# Mutating a minibinder against the methyltransferase RsmD

Target, the 16S rRNA (guanine(966)-N(2))-methyltransferase RsmD from a Planctomycetota bacterium: MVNVDMKSRHCAYSTHMLRITAGEHRGRKLPVPDVKATRPLVERARMAVLDHMRPILEDARVWDVYAGSGILGFETLSRGASEVVAIEGHARAIRQLQETAELLGYAGRVQILRIDAHRFLGSAESELAPDVVFFDPPYKDFQGAKRSGVWELFCEMSRRLNPGGCSVVHTPRGILNPTEMGELPGLVQRDYGTTSLYWWHAPTDGCIS

Starting binder, 69 residues: MAKISPSVGPDGKTYRRIRVTVYFRGRVVEVVVRALRSLKNPSEEQLREAVRRQLGSDDFEILSVEFAR

In silico complex, binder last:
């Protein structure tokens, strides 16, 4: 018999909210979608990602790959990004993304694509290169036969970045080996408990000098 | 208080944003390119090359150029 008394006093949990941490919607709480893949990046790590990208977020074109709740993409819009392409394969997550975009007044600045991430680079929506890529696949995709494909996809998207752009992948802690890390020279690792963020900055030699 | 927000890359240099409106493949698009803050007047050739890098194509016409804030 599991915690029946505690359950009767507490409403069913459905109210864990993801909070926008800066910009025009700072403090705005968004519902957590009931979509199971990986745990969302904790707020502290999310703030660290977005603060790290602060110098390039204004007017940025953002790809939010495996968007889930869309919190990362919406945070970039709150902080001045120009547009987000949210790539997500699950219908329920797509509906939540649409509802959240409307709630925040971002429906005109978010393209929500229900598409397999591995097919996105062949789409018309990938024609204009991004300034920021968030890449948050399910942790199981880093295991077994899928691993090399999901890592290659991140590398391909990273190489599509505009000069000075930045990509970030969310993984189980320390998952990448030296060979994989060497495919994106200068890749930086940051650990947050049981997870890691790996950051890559595109060269700036394509910027006007 | 918000100020002009130059882009800073891993090289520690400061870049400003230039919004270039182009006609590309049948539509009008905005392309934001970055230039060293110290460069006052990028040449048309420099702007075209930066846009070309982002579009992967020479097949565009520049319609307007605006320095972002």
């Amino acid at each position: 018999m599991v915690n029946v008394d505690m359950k009767s006093r507490h409403c069913a949990y459905s109210t864990h909210m993801l909070r926008i941490t800066a910009g025009e919607h700072r403090g705005r709480k968004l519902p957590v979608p009931d979509v199971k893949a990986t745990r969302p990046l904790v707020e502290r790590a999310r703030m660290a990602v977005l603060d790290h990208m602060r110098p390039i977020l204004e007017d940025a074109r953002v790809w939010d790959v495996y968007a889930g709740s869309g919190i990362l993409g919406f945070e970039t819009l709150s902080r001045g990004a120009s547009e987000v392409v949210a790539i997500e394969g699950h219908a329920r997550a797509i509906r939540q993304l649409q509802e959240t975009a409307e709630l925040l007044g971002y429906a005109g600045r978010v393209q929500i694509l229900r598409i397999d991430a591995h097919r996105f680079l062949g789409s018309a929506e990938s024609e204009l290169a991004p300034d920021v890529v968030f890449f948050d696949p399910p942790y199981k995709d880093f295991q077994g036969a899928k691993r090399s494909g999901v890592w290659e996809l991140f590398c391909e998207m990273s190489r599509r970045l505009n000069p000075g752009g930045c990509s970030v992948v969310h993984t189980p802690r320390g998952i990448l080996n030296p060979t994989e890390m060497g495919e994106l020279p200068g890749l930086v690792q940051r650990d947050y408990g049981t997870t890691s963020l790996y950051w890559w900055h595109a060269p700036t030699d394509g910027c006007i000098s | 208080m918000a100020k002009i927000s130059p882009s800073v890359g891993p090289d520690g240099k400061t870049y400003r944003r230039i919004r270039v409106t182009v006609y590309f493949r049948g539509r009008v698009v905005e392309v934001v390119v970055r230039a060293l803050r110290s460069l006052k007047n990028p040449s048309e050739e420099q702007l075209r090359e930066a846009v070309r890098r982002q579009l992967g194509s020479d097949d565009f016409e520049i319609l307007s150029v605006e320095f972002a804030r």

The site is mostly loops. In the starting complex, the binder's third strand forms backbone hydrogen bonds with I208 in the target's C-terminal tail, while binder A35, P42, Q46 and A50 gather around that isoleucine. Binder arginines pair with target D59 and E127, and the binder's helix reaches target N162. All structures and binding effects here are computed predictions rather than bench measurements.

Each design is compared with its parent, the best design up to that point.

## Design 1

With L to S at position 36 and Q to R at position 54, the binder is expected to bind far less tightly. In the parent, binder L36 shares a backbone hydrogen bond with target I208 and rests against S209, while Q54 in the helix hydrogen-bonds to target N162. The mutant cannot be placed reliably, so lost packing at 36 and a longer, charged side chain at 54 are both suspects. Neither mutation is kept.

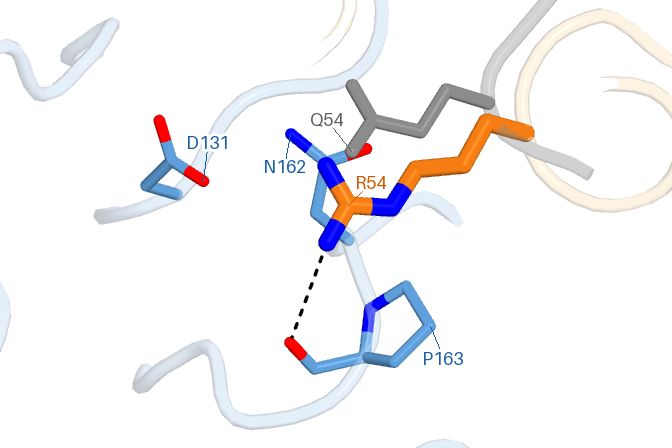
Q to R at position 54 near target D131, N162 and P163, with the old side chain gray, the new one orange and target residues blue. Throughout, dashed lines are the polar contacts of just the one model drawn; the description keeps to bonds found in a majority of the models.

## Design 2

The predicted effect on affinity of R to H at position 17, R to M at 34, Q to M at 46 and L to M at 55 is strongly detrimental. Binder R17 forms a salt bridge with target D59, which a shorter, mostly neutral histidine would struggle to keep. Binder R34 and Q46 hold the target's tail, and L55 grazes target L128. No dependable complex emerges to separate these effects, and the parent stays.

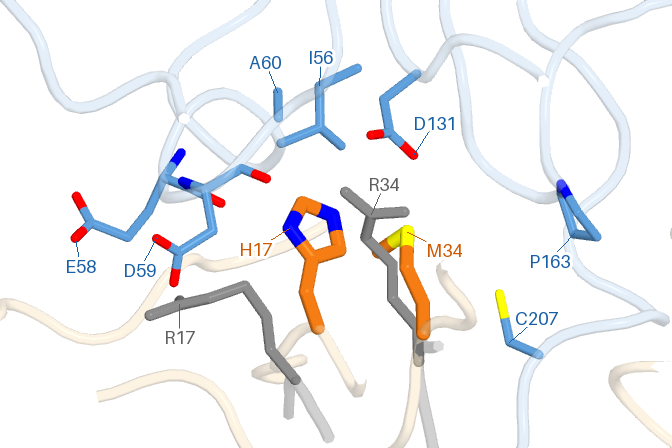
R to M at position 34 and R to H at 17, near target I56, E58, D59, D131 and C207.

## Design 3

Y to F at position 15 with Q to R at 54 yields a looser binder in the prediction. Binder Y15, on the second strand, lies against target T204 and C207, and phenylalanine keeps its ring but drops the hydroxyl. Arginine again replaces the glutamine that bonds to target N162. That repetition casts suspicion on R54, but the placement is uncertain and neither mutation is isolated. Both are dropped.

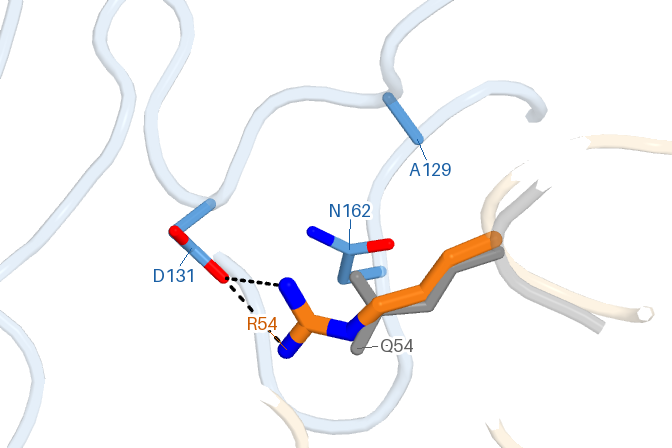
Q to R at position 54, beside target A129, D131 and N162.

## Design 4

Relative to the parent, D to N at position 11, R to N at 17, Q to L at 46 and R to Y at 69 are together predicted to bind far worse. Binder D11 hydrogen-bonds to target T204, R17 pairs with target D59, and Q46 flanks target I208. R69 has no stable partner. Losing the charge at 17 is a plausible cause, though there is no trustworthy mutant complex to check. The parent stands.

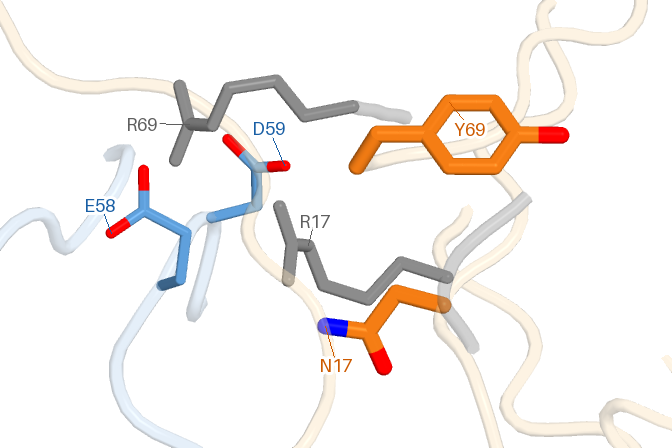
R to N at position 17 and R to Y at 69, overlaid on the parent's pose with target E58 and D59.

## Design 5

With L to E at position 47, the binder's predicted hold on the target loosens. This helix leucine only brushes target I208, and the mutant has no well-defined placement. A carboxylate may be costly so near a hydrophobic contact, or it may unsettle the binder's own packing. Leucine stays.

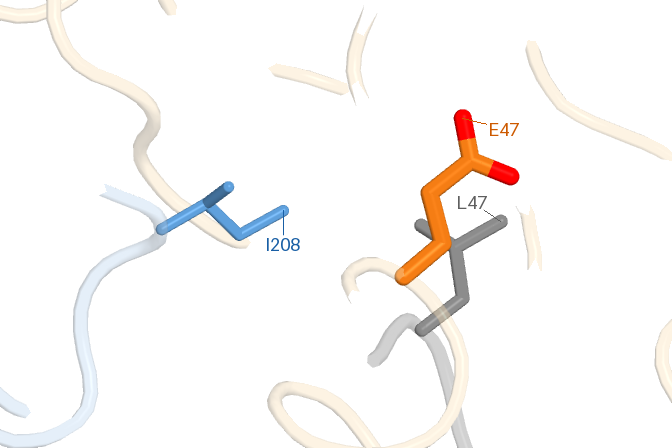
L to E at position 47, near target I208.

## Design 6

With V to I at position 8, the binder is expected to bind about as tightly. Either residue on the first strand makes only glancing contact with target P55, so the extra carbon appears to add nothing useful. The parent is retained.

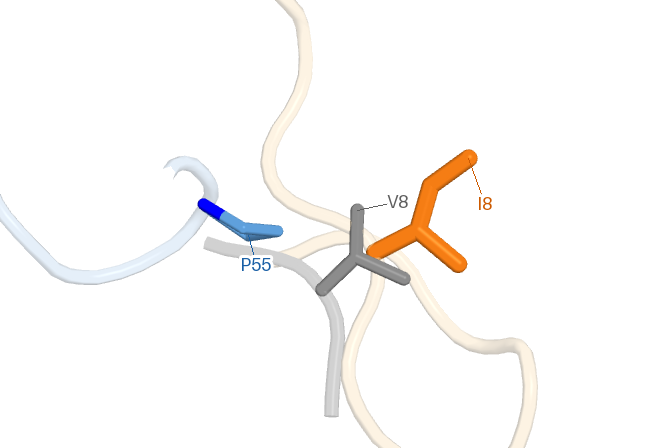
V to I at position 8, next to target P55.

## Design 7

For R to F at position 34 and Q to Y at 46, the computed effect on affinity is strongly detrimental. Binder R34 lies along target C207 and bonds to I208 through the backbone, while binder Q46 also touches I208. Rigid aromatic rings may crowd the tail, or the lost charge may matter. The mutant's position is too uncertain to tell, and it is discarded.

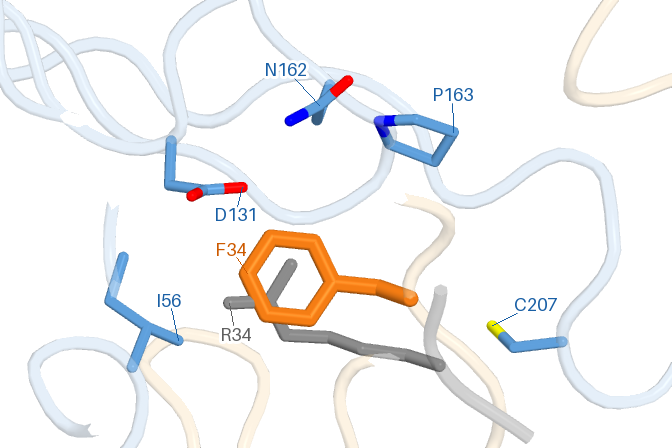
R to F at position 34, among target I56, D131, N162, P163 and C207.

## Design 8

R to Q at position 25, V to A at 33, L to V at 36 and R to Q at 69 yield a much looser predicted binder. Glutamine cannot reproduce the salt bridge from binder R25 to target E127. Binder V33 skims target I208 and L36 bonds to its backbone, so trimming both could weaken the third strand's support for the tail. Without a reliable complex, these remain inferences. The starting design is still the parent.

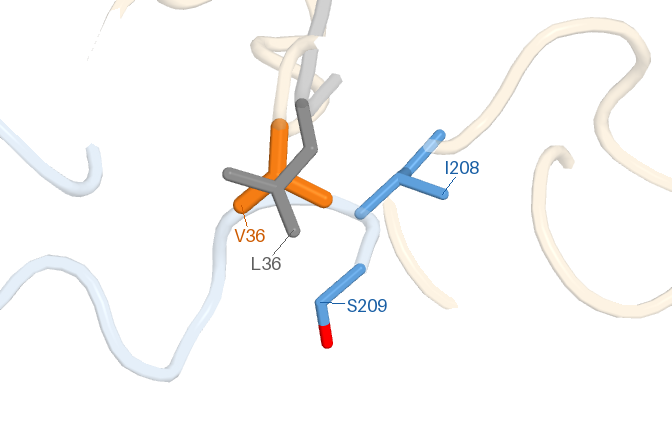
L to V at position 36, overlaid on the parent's pose with target I208 and S209.

## Design 9

Relative to the parent, G to L at position 9 is predicted to bind far better. Glycine on the first strand just reaches target T204, whereas leucine also lightly touches P55, I56 and G164. Elsewhere, binder D11 now nestles against target T204, and binder R53 against target P163. Such light contacts hardly explain so large a gain. Leucine may fill a gap, and replacing a flexible glycine may steady the strand. This becomes the parent.

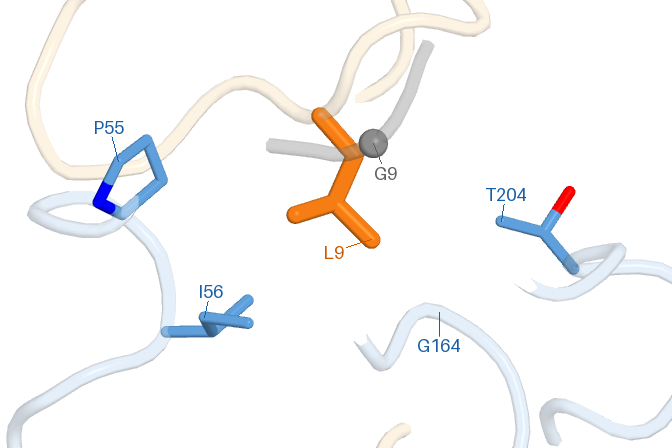
G to L at position 9, with target P55, I56, G164 and T204.

## Design 10

With E to W at position 30 and P to A at 42, the modelled hold is essentially unchanged. Tryptophan keeps the backbone hydrogen bond to target R61 and adds contact with S82, while alanine touches target I208 as proline does. Binder L39 gains contact with target S209, but binder R53 loses target P163. These changes may offset each other, and neither mutation is carried forward.

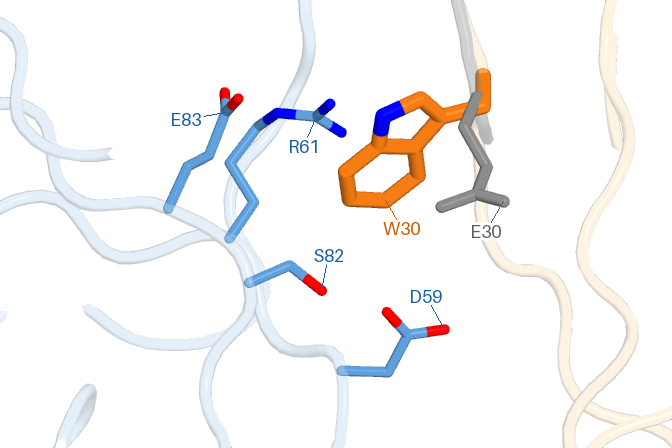
E to W at position 30, near target D59, R61, S82 and E83.

## Design 11

With V to E at position 8 and E to R at 30, the binder is expected to bind more tightly. Position 8 still only grazes target P55. Binder R30 keeps the backbone bond to target R61 and adds a salt bridge with D59 and a hydrogen bond to S82. Reversing the charge beside an aspartate is the likelier explanation, although it is not tested alone. Both mutations enter the parent.

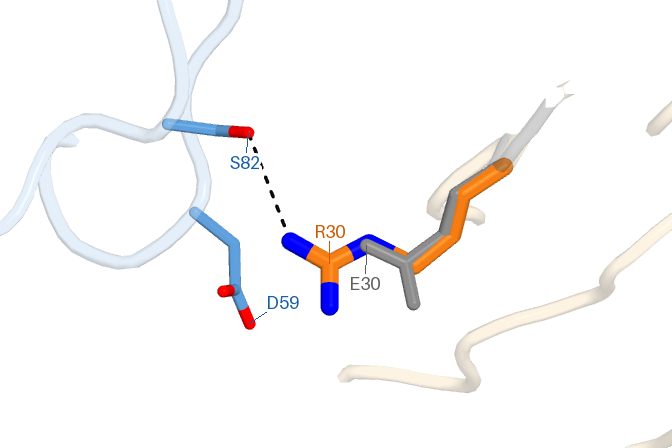
E to R at position 30, with target D59 and S82.

## Design 12

The predicted effect on affinity of P to L at position 10, D to N at 11, R to Y at 34 and Q to T at 54 is strongly detrimental. In this parent, binder R34 forms a salt bridge with target D131 and a hydrogen bond to the I56 backbone. Tyrosine loses both, keeping only the tail contacts. Binder N11 lets go of target T204, T54 loses the hydrogen bond to target N162, and position 10 trades target H201 for I56 as the binder shifts. The polar losses probably add up, and the parent stays.

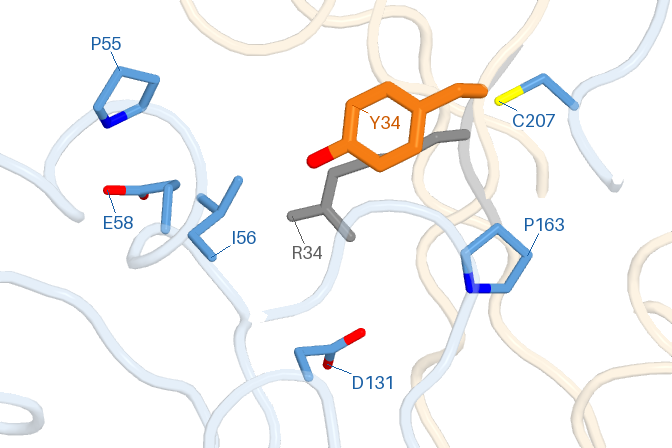
R to Y at position 34, near target I56, E58, D131 and C207.

## Design 13

R to K at position 25, L to V at 39, Q to S at 54 and L to V at 55 yield a tighter predicted binder. Binder K25 preserves the salt bridge with target E127 and also leans against it. V39 sits against target I208 and S209, and V55 against target L128, where the leucines made only faint contact. S54 keeps the hydrogen bond to target N162 and adds a backbone bond with A129. Binder F24 and Y15 also gain packing with target L128 and T204, respectively. Shorter side chains may let the surfaces approach more closely, though no single mutation can take the credit. All four are kept.

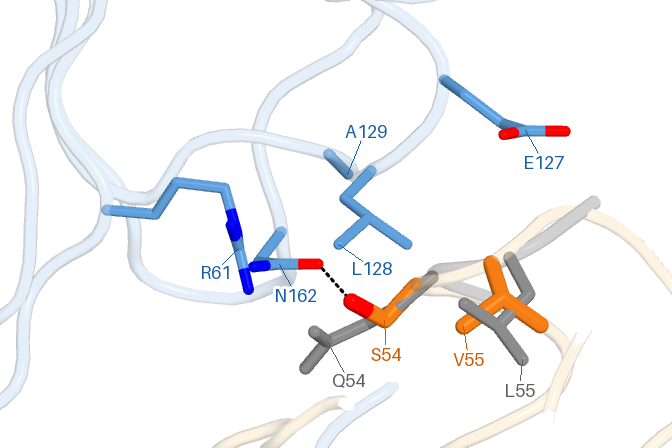
Q to S at position 54 and L to V at 55, with target E127, L128, A129 and N162.

## Design 14

Relative to the parent, L to K at position 9, Y to F at 15, L to S at 36 and S to R at 54 are predicted to bind far worse. The binder shifts, and K9 leaves the leucine's patch for target H52. F15 loses the hydrogen bond to target T204, binder D11 comes off T204 too, and binder F24 leaves target L128. S36 keeps its tail contacts, while R54 trades the target N162 hydrogen bond for a D131 salt bridge. Given design 9, losing L9 is a reasonable suspect. Nothing is kept.

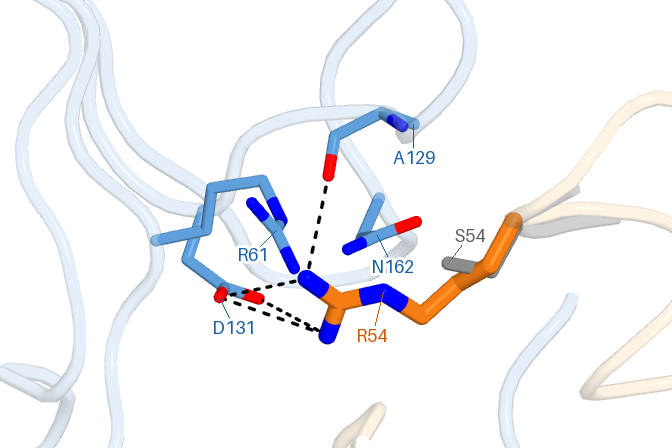
S to R at position 54, with target R61, A129, D131 and N162.

## Design 15

With Q to Y at position 46 and R to Y at 53, the predicted hold loosens. Binder Y46 still touches target I208 but lacks glutamine's hydrogen bond to the S209 backbone. Further along the helix, position 53 switches from target G206 to P163. Both changes plausibly relax the grip on the tail, and both are dropped.

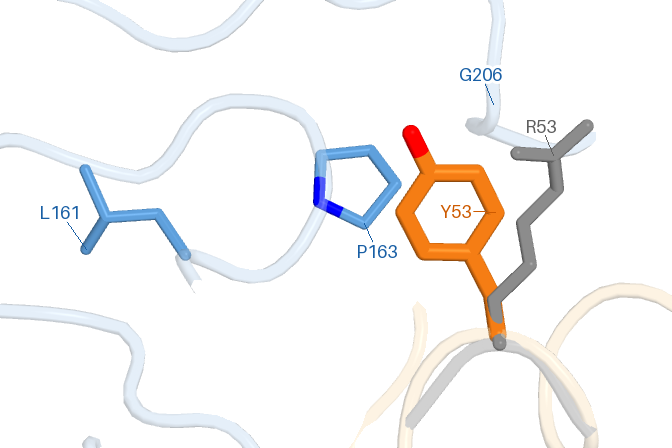
R to Y at position 53, near target L161, P163 and G206.

## What this target wants from a binder

The best overall is design 13, which includes the mutations of designs 9 and 11 and is predicted to bind far better than the start, with a confidently modelled interface.

Final sequence: MAKISPSELPDGKTYRRIRVTVYFKGRVVRVVVRALRSVKNPSEEQLREAVRRSVGSDDFEILSVEFAR

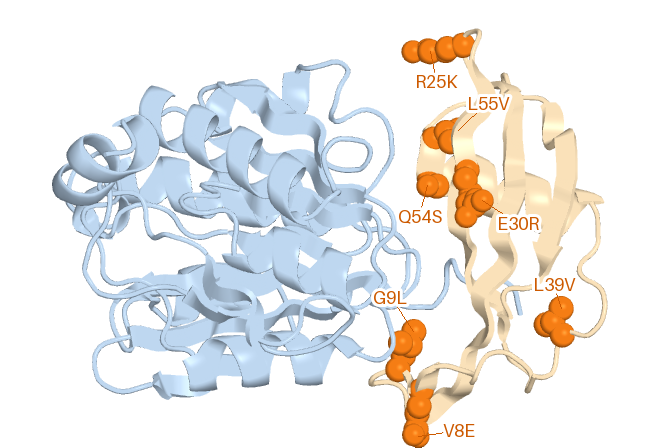
The final complex, with the target pale blue, the binder pale orange and side chains that differ from the start as orange spheres.

The predictions favor backbone pairing from binder positions 34 and 36 to target I208, surrounded by compact side chains at 35, 39, 42 and 50, plus glutamine at 46. They also favor positive charge facing the target's acids: R17 and R19 at D59, R34 at D131, and lysine or arginine at 25 beside E127. R30 fits that pattern, although only its backbone bond persists in the final complex.

Leucine at binder position 9 is the clearest single gain. D11 and Y15 supply hydrogen bonds to target T204, and small residues at 54 and 55 appear to suit the target's L128 and A129 loop.

The predictions disfavor glutamate at 47. Aromatics at 34 or 46, arginine at 54, lysine at 9 and replacements of D11, R17 or L36 also look best avoided, though each appears only alongside other mutations.